Tuning an antibody against a Solitalea SRPBCC protein

A lysine on a loop of the target began at the center of a crowd of acidic and aromatic antibody side chains. The target was a ligand-binding SRPBCC domain-containing protein from Solitalea, and the binder an antibody Fv. All structures and outcomes were computed, with each effect judged by comparing predicted interfaces rather than by measurement.

Target sequence: MRIYITTKINQKPDRVFSLFNKELFLALVPPGLKVQLLRFDGCKTGDEVHLLIKFPFAEQKWFSKITAHSFSDSNYSFIDEGIELPFFIKQWKHIHTVKSGESDNCSEIIDDISFESGSIIIGWLVYPFLYFTFLYRRPIYKQFLDV

Starting antibody: VH: EVKLEESGGGLVQPGGSMKLSCAASGFHIFHYETDWVRQSPEKGLEWVAEIFLLFFFLAIHYAESVKGRFTVSRDDSKSSVYLQMNSLRAEDTGIYYCSGLYLQYWGQGTLVTVSA VL: QVVLTQSPGIMSASPGEKVTITCSASSSVKGFYWFQQKPGTSPKLWIYSKKNPVSGVPARFRGSGSGTSYSLTISRMEAEDAATYYCQQDMWFSSTFGGGTKLEIK

Predicted starting complex, target first:
């Protein structure tokens, strides 16, 4: 299953990417969920991100690793892939891109997500929730990054 | 940078009341759990209460030792969390910490002394 | 409510000595953590999710255990490791700490 969301930002790509830090990722966590960010190394190959999702019945790991990155002045890209995932996700790949928009003073943030749930039924139940979780990022990106 | 600062501690008589404040910066307290944890020489660390947003509802949970006597509240416009302590007892004496993001960030603590 | 019992309450160790601190729970726990606290400072999260060290924690620290039995091991004691260590469990409606283990350097 795939989620593909683009956000337009009125700011240069290198400035936008300089703000891809722990504070931004904490802001990107949707309200109303108990999500604990325990490790955030950065956005370079080998870096890890550790989340714990707390449910009334269980605590679930969402640990991921940056498997590739490519940074240039006008195009920043990194890929995070799941190492340990909650019970409803079997495979997770998130390609993050920050690139020049229509001009050098504009950027596009692309969230390109591929995931598998292990069951078509579980995938259909989980997809709308994940889609809106990542759609929630748009206004937060604009708050933190826009001129 | 995440910062937490407690205030409002001091000396109080048994049966008295006191209100602690926790000022937070560097994160959105509306979106994240905030905890009160106290410490005494006799008991060490003791979790007191939590407040967090569950969907559209504020959820508040208390340790059994303080339930019915303590009340947690928050003011999102001031980025502050409060602990109202009533019917205070000698065993409530200790350093009270405000903690955020699931016990990852701690203030310096404020001393509460309950003594005749 | 889950009760965490730490053992020992106080111990001393010489530099280079292996140290083991135990924490047992009255029932099976879901989230399990270790904290370090030095005198005059606030507690610091040290180990999360039973065995994962926080960034900057020396490699000599190791968390282990499952169910109701957990331990924190220091493979070689160093003077800077002298502190009080707390275990902590986190469930949806409650959280509890162990009584603490004061670790002293000889």
């Amino acid at each position: 299953m795939r989620i593909y969301i683009t956000t337009k930002i009125n700011q240069k790509p290198d400035r936008v990417f300089s703000l891809f830090n722990k504070e931004l990722f904490l802001a990107l966590v949707p309200p109303g969920l108990k999500v604990q960010l325990l490790r955030f190394d950065g956005c370079k190959t080998g870096d890890e991100v550790h989340l714990l999702i707390k449910f009334p019945f269980a605590e679930q790991k969402w640990f991921s690793k940056i498997t590739a990155h490519s940074f240039s002045d006008s195009n920043y890209s990194f890929i995070d892939e799941g190492i340990e995932l909650p019970f409803f996700i079997k495979q997770w790949k998130h390609i993050h891109t920050v690139k020049s928009g229509e001009s050098d003073n504009c950027s596009e943030i692309i969230d390109d997500i591929s995931f598998e749930s292990g069951s078509i039924i579980i995938g259909w139940l989980v997809y709308p929730f994940l889609y809106f979780t990542f759609l929630y990022r748009r206004p937060i990106y604009k708050q933190f990054l826009d001129v | 940078e995440v910062k937490l600062e407690e205030s409002g501690g001091g000396l109080v008589q048994p049966g008295g009341s006191m209100k602690l404040s926790c000022a937070a910066s560097g994160f959105h307290i509306f979106h994240y759990e905030t905890d009160w944890v106290r410490q005494s020489p006799e008991k060490g660390l003791e979790w007191v209460a939590e407040i967090f947003l569950l969907f559209f509802f504020l959820a508040i949970h208390y340790a059994e030792s303080v339930k019915g006597r303590f009340t947690v509240s928050r003011d999102d416009s001031k980025s502050s969390v409060y602990l109202q302590m009533n019917s205070l007892r000698a065993e409530d004496t200790g350093i009270y910490y405000c903690s955020g993001l699931y016990l990852q960030y701690w203030g310096q603590g404020t001393l509460v002394t309950v003594s005749a | 409510q889950v009760v965490l019992t730490q053992s020992p309450g106080i111990m001393s160790a010489s530099p280079g000595e292996k140290v083991t601190i135990t924490c047992s729970a009255s029932s099976s726990v879901k989230g399990f953590y270790w904290f370090q606290q030095k005198p005059g400072t606030s507690p610091k999260l040290w180990i999360y999710s039973k065995k994962n060290p926080v960034s900057g924690v020396p490699a000599r620290f190791r968390g282990s255990g499952s169910g109701t039995s957990y331990s924190l091991t220091i493979s070689r004691m160093e003077a800077e490791d002298a502190a009080t260590y707390y275990c902590q469990q986190d469930m949806w409606f409650s959280s509890t700490f162990g009584g603490g283990t004061k670790l002293e350097i000889k």

That lysine was Lys34. Numbering is sequential along each chain, not by an antibody scheme. Residues marked heavy or light belong to the antibody, and all others to the target.

The first design changed heavy Phe52 to Glu, heavy Leu53 to Tyr and light Asn52 to Ser. The phenylalanine had rested on Lys34, the leucine had grazed Pro31 and Gly32, and the asparagine had brushed Lys61 and Phe63. It was predicted to bind more weakly than the start. The glutamate paired with Lys34 and the tyrosine met Pro31, but heavy Tyr32 let go of Leu26, perhaps outweighing those gains.

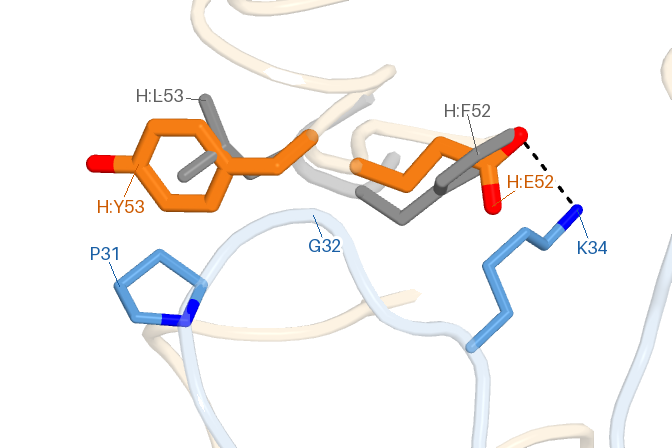
Heavy Leu53 to Tyr and heavy Phe52 to Glu near Pro31, Gly32 and Lys34, with old side chains gray, new ones orange and target residues blue. Each close-up shows one of several predicted models, with close polar atoms joined by dashes; only those that persist from model to model count as bonds in the text.

Heavy Glu50 to Arg, heavy Phe55 to His and heavy Tyr102 to Arg came next. These had respectively salt-bridged Lys34, skimmed Gly32 and lain along Lys34, Val35 and Gln36. The design underperformed badly in silico, with no reliable placement on the target. Positive charges beside Lys34 plausibly repelled it.

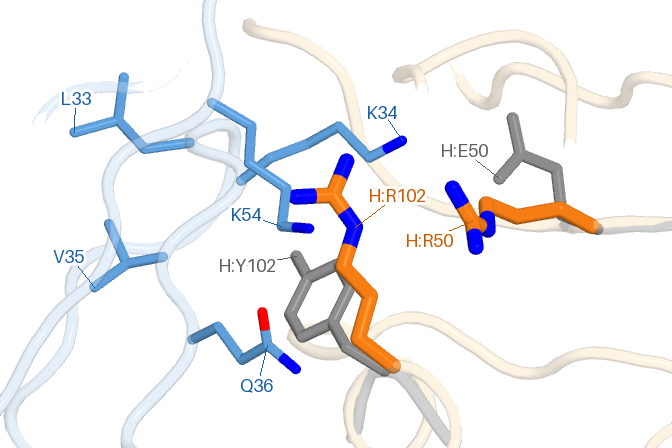
Heavy Tyr102 to Arg and heavy Glu50 to Arg, overlaid on the earlier pose near Lys34, Gln36 and Lys54.

Light Gly31 to Ser altered a CDR-L1 residue that only just reached Glu59. Predicted affinity was essentially unchanged, and the start remained the running best. The serine settled against Glu59, apparently to little effect.

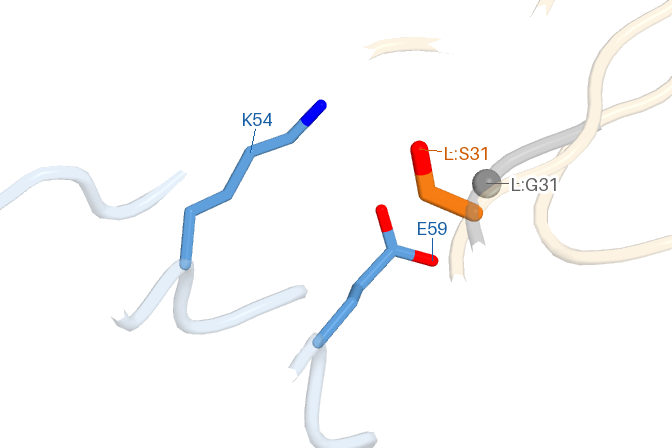
Light Gly31 to Ser beside Lys54 and Glu59.

Light Tyr48 to Asn replaced a framework ring that leaned on Leu38 and hydrogen-bonded to His50. This was expected to reduce affinity sharply. No trustworthy complex emerged, probably because asparagine was too short to cover the leucine and reach the histidine.

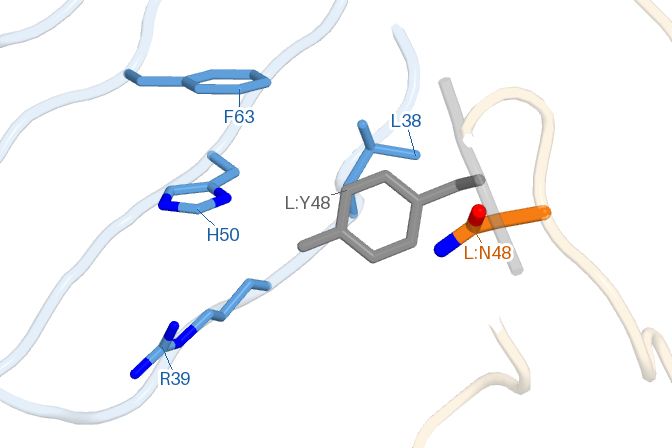
Light Tyr48 to Asn near Leu38 and His50.

Heavy His31 to Gln was paired with light Asp90 to Ser. The histidine had sat on Pro31, while the aspartate had salt-bridged Lys54 close to the like-charged Glu59. The design was predicted to bind more tightly and became the running best. The glutamine hydrogen-bonded to the backbone of Leu26 and Val29, and the serine largely withdrew. Either the new bonds or relief from repulsion could have been responsible.

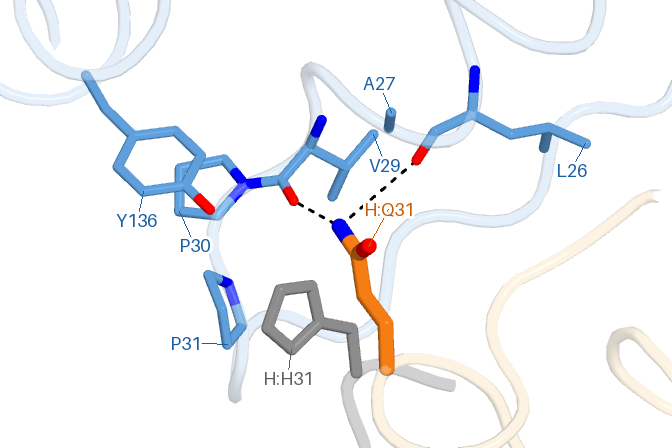
Heavy His31 to Gln among Leu26, Val29 and Pro31.

Heavy Glu33 to Gln neutralized a CDR-H1 partner in a salt bridge with Lys34. The mutation was expected to enhance affinity and was carried forward. The amide still hydrogen-bonded to Lys34, while heavy Leu101 and heavy Gln104 gained bonds to Gln36, and light Ser90 to Glu59. An amide may have served the lysine at a lower cost of burial than a carboxylate.

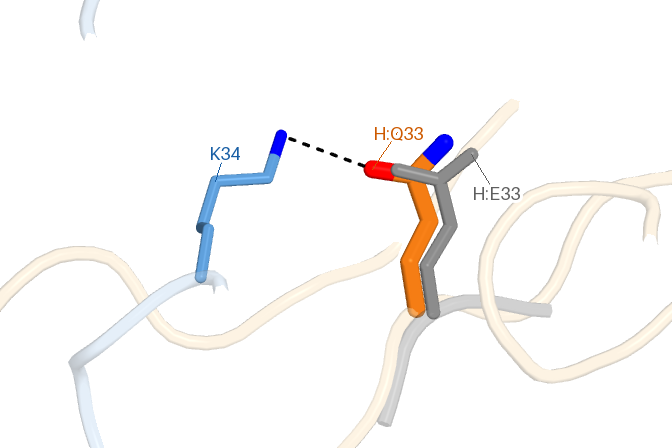
Heavy Glu33 to Gln facing Lys34.

Another design combined heavy Phe52 to Tyr, light Asn52 to Ser and light Trp92 to Leu. The first two positions had touched Lys34 and Phe63 respectively, and the tryptophan had spanned Lys34, Lys54, Phe55 and Pro56. Binding was predicted to be much weaker than for the running best. The leucine retained only Pro56, suggesting that this patch needed a broader side chain.

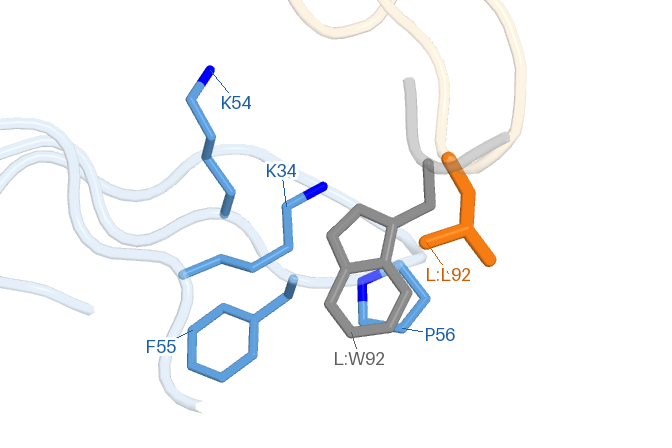
Light Trp92 to Leu against Lys34, Lys54, Phe55 and Pro56.

Heavy Phe52 to Trp, heavy Tyr102 to Ser and light Tyr33 to Ser exchanged three rings. The first had contacted Lys34, the second Lys34, Gln36 and Lys54, and the third Leu52, Lys54 and Glu59. Together they were expected to hurt greatly. Heavy Ser102 kept a backbone bond to Gln36 but left Lys34, and light Ser33 made no lasting contact, so lost coverage was a likely cause.

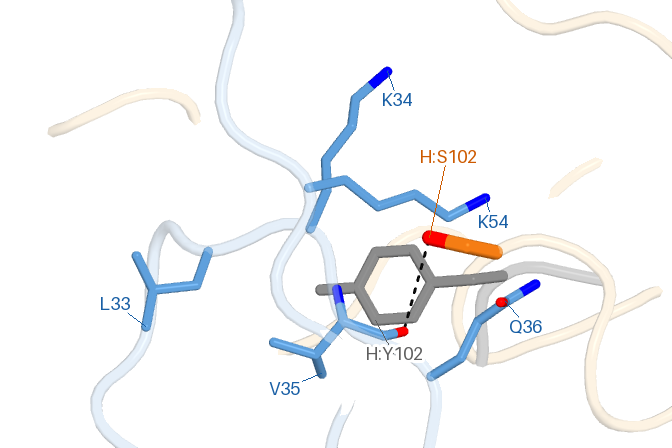
Heavy Tyr102 to Ser near Lys34, Val35, Gln36 and Lys54.

Light Tyr33 to Trp, light Asn52 to Trp and light Trp92 to Val then redistributed bulk at the contacts with Lys54, Phe63 and Phe55, respectively. This design fell far short of the running best in silico. Light Trp52 gained His50, but light Trp33 forfeited the tyrosine's bonds to Lys54 and Glu59, and the valine lost Lys54 and Phe55. Size alone seemed a poor substitute for fit.

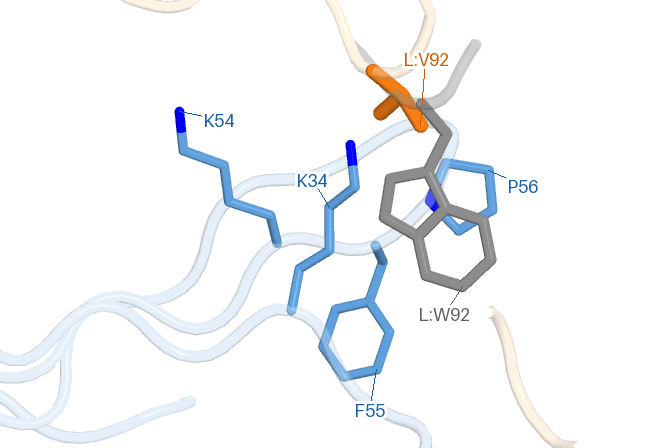
Light Trp92 to Val beside Lys34, Lys54, Phe55 and Pro56.

Heavy Tyr102 to Lys swapped only the CDR-H3 ring lying against Lys34, Gln36 and Lys54. A large drop in affinity was predicted. The backbone bond to Gln36 survived, but packing on both target lysines vanished, and the new charge sat near Lys54, which presumably repelled it.

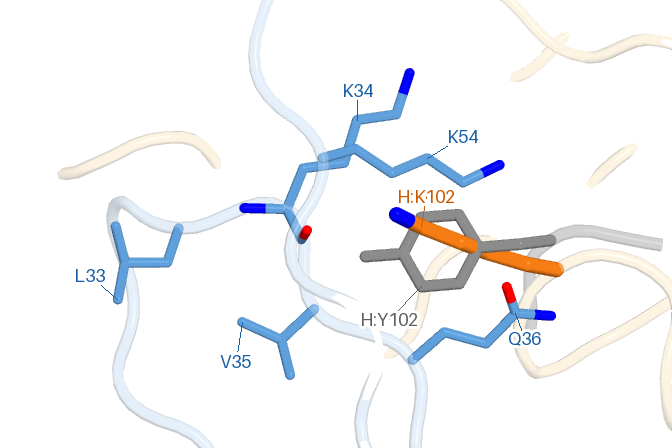
Heavy Tyr102 to Lys near Lys34, Gln36 and Lys54.

Heavy Tyr32 to His, heavy Tyr102 to Phe and light Trp92 to Phe were made together. Heavy Tyr32 had engaged Leu26 and Val29, and the other two had both bordered Lys34 and Lys54. The design outperformed the running best in silico and replaced it. All three rings preserved their packing, light Phe92 bonded through its backbone to Lys34, and heavy Glu50 regained its salt bridge. Slimmer rings may have seated better, though no single mutation could be credited.

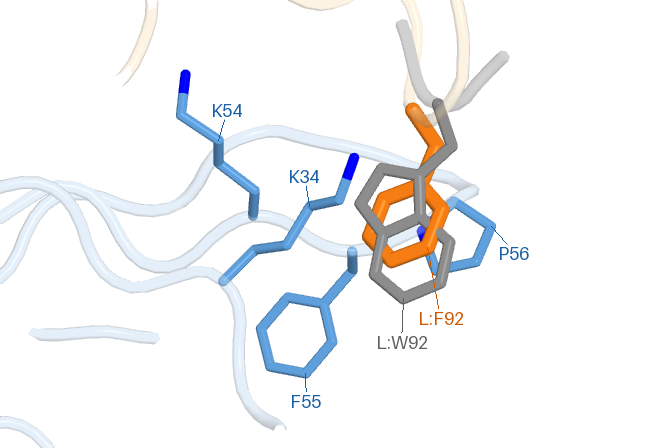
Light Trp92 to Phe against Lys34, Lys54, Phe55 and Pro56.

Heavy Leu101 to His, light Gly31 to Arg and light Tyr48 to His followed. The leucine had contacted Leu26 and Gln36, the glycine had grazed Glu59, and the tyrosine had held Leu38 and His50. The set was expected to hurt severely. Its position on the target was uncertain, echoing the earlier loss of light Tyr48, although the other mutations could have contributed.

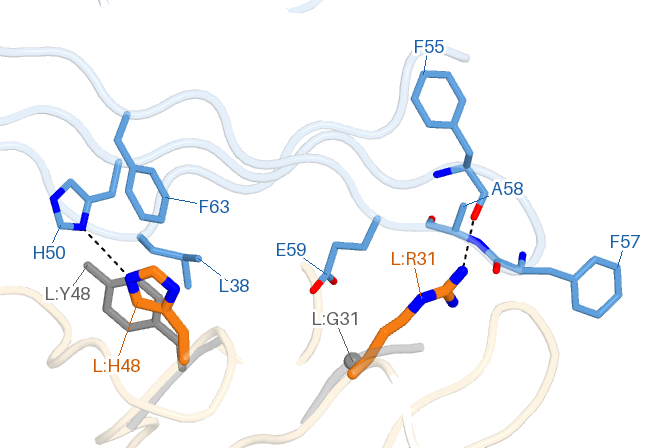
Light Tyr48 to His and light Gly31 to Arg near Leu38, His50 and Glu59.

Heavy Phe102 to His, at the ring against Lys34, Gln36 and Lys54, was combined with light Gly31 to Arg, at the edge of Glu59. Far weaker binding was predicted. The arginine salt-bridged Glu59 and the histidine hydrogen-bonded to Lys54, but the ring no longer covered Lys34. The polar gains apparently could not compensate.

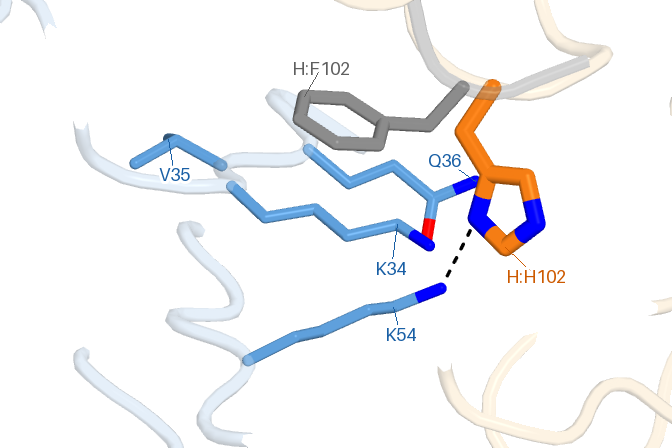
Heavy Phe102 to His near Lys34, Gln36 and Lys54.

Heavy Gly26 to Val changed a marginal neighbor of Glu23 and Leu26, while light Tyr33 to Gly removed the side chain serving Leu52, Lys54 and Glu59. The pair was expected to reduce affinity greatly. The valine stayed peripheral and the glycine held nothing, making the missing tyrosine the likelier cause.

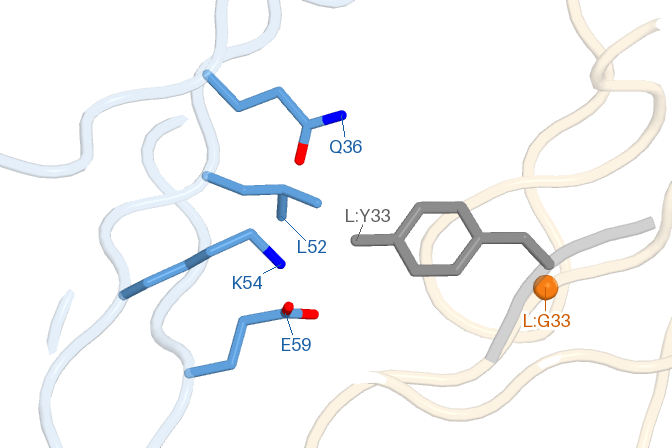
Light Tyr33 to Gly near Leu52, Lys54 and Glu59.

Light Tyr33 to Lys changed that same partner of Leu52, Lys54 and Glu59 on its own. It underperformed in silico. The lysine lost the tyrosine's packing and hydrogen bonds and lay near the like-charged Lys54. A neutral hydroxyl on a ring probably suited this mixed patch better.

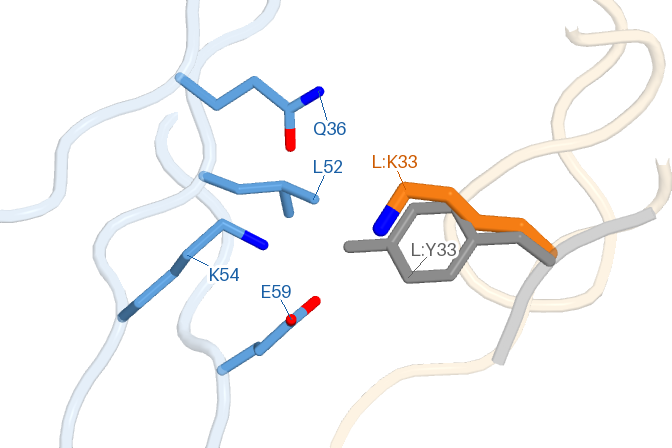
Light Tyr33 to Lys near Leu52, Lys54 and Glu59.

Heavy Phe102 to Leu put an aliphatic side chain where the ring had met Lys34, Gln36 and Lys54. The design was predicted to bind more weakly. Leucine kept the same partners, so its contacts did not explain the loss. A flat aromatic face may have fitted the lysines better.

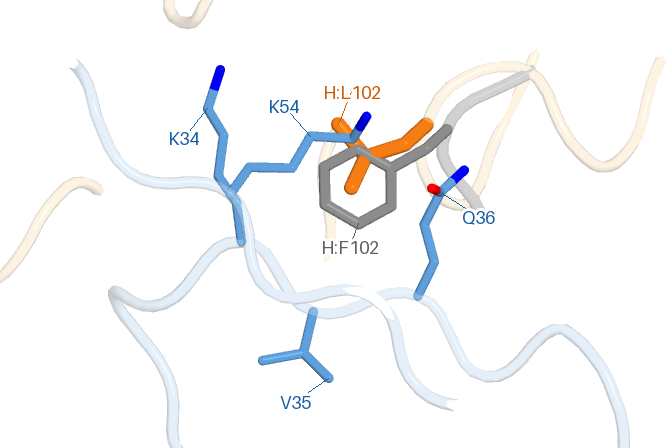
Heavy Phe102 to Leu against Lys34, Gln36 and Lys54.

The overall best carried heavy His31 to Gln, heavy Tyr32 to His, heavy Glu33 to Gln, heavy Tyr102 to Phe, light Asp90 to Ser and light Trp92 to Phe. It was predicted to bind far more tightly than the start, with a confidently modelled interface.

Final antibody: VH: EVKLEESGGGLVQPGGSMKLSCAASGFHIFQHQTDWVRQSPEKGLEWVAEIFLLFFFLAIHYAESVKGRFTVSRDDSKSSVYLQMNSLRAEDTGIYYCSGLFLQYWGQGTLVTVSA VL: QVVLTQSPGIMSASPGEKVTITCSASSSVKGFYWFQQKPGTSPKLWIYSKKNPVSGVPARFRGSGSGTSYSLTISRMEAEDAATYYCQQSMFFSSTFGGGTKLEIK

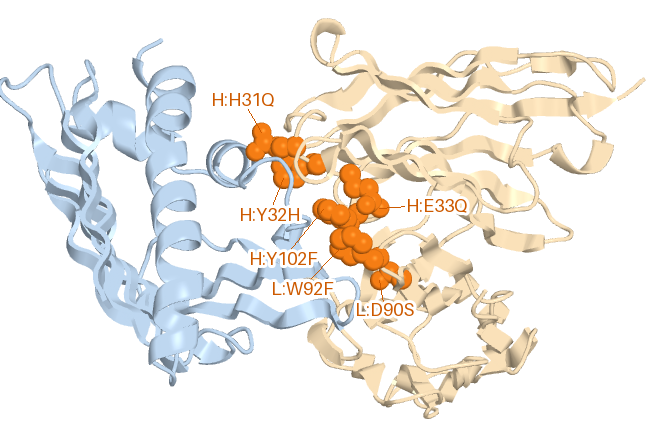
The final complex, with the target pale blue, the antibody pale orange and side chains that differ from the start as orange spheres.

For this target, the predictions favored aromatic rings around Lys34 and Lys54, with phenylalanines at heavy 52, heavy 102 and light 92. They favored tyrosine at light 48 for Leu38 and His50, and at light 33 for Leu52, Lys54 and Glu59. Lys34 was best served by neutral glutamine at heavy 33 alongside the retained heavy Glu50. Glutamine at heavy 31, histidine at heavy 32 and serine at light 90 supplied hydrogen bonds in the best design, though their separate worth was untested. The things to avoid were positive charges beside the target's lysines, small or aliphatic replacements for the central rings, and salt bridges gained at the expense of packing.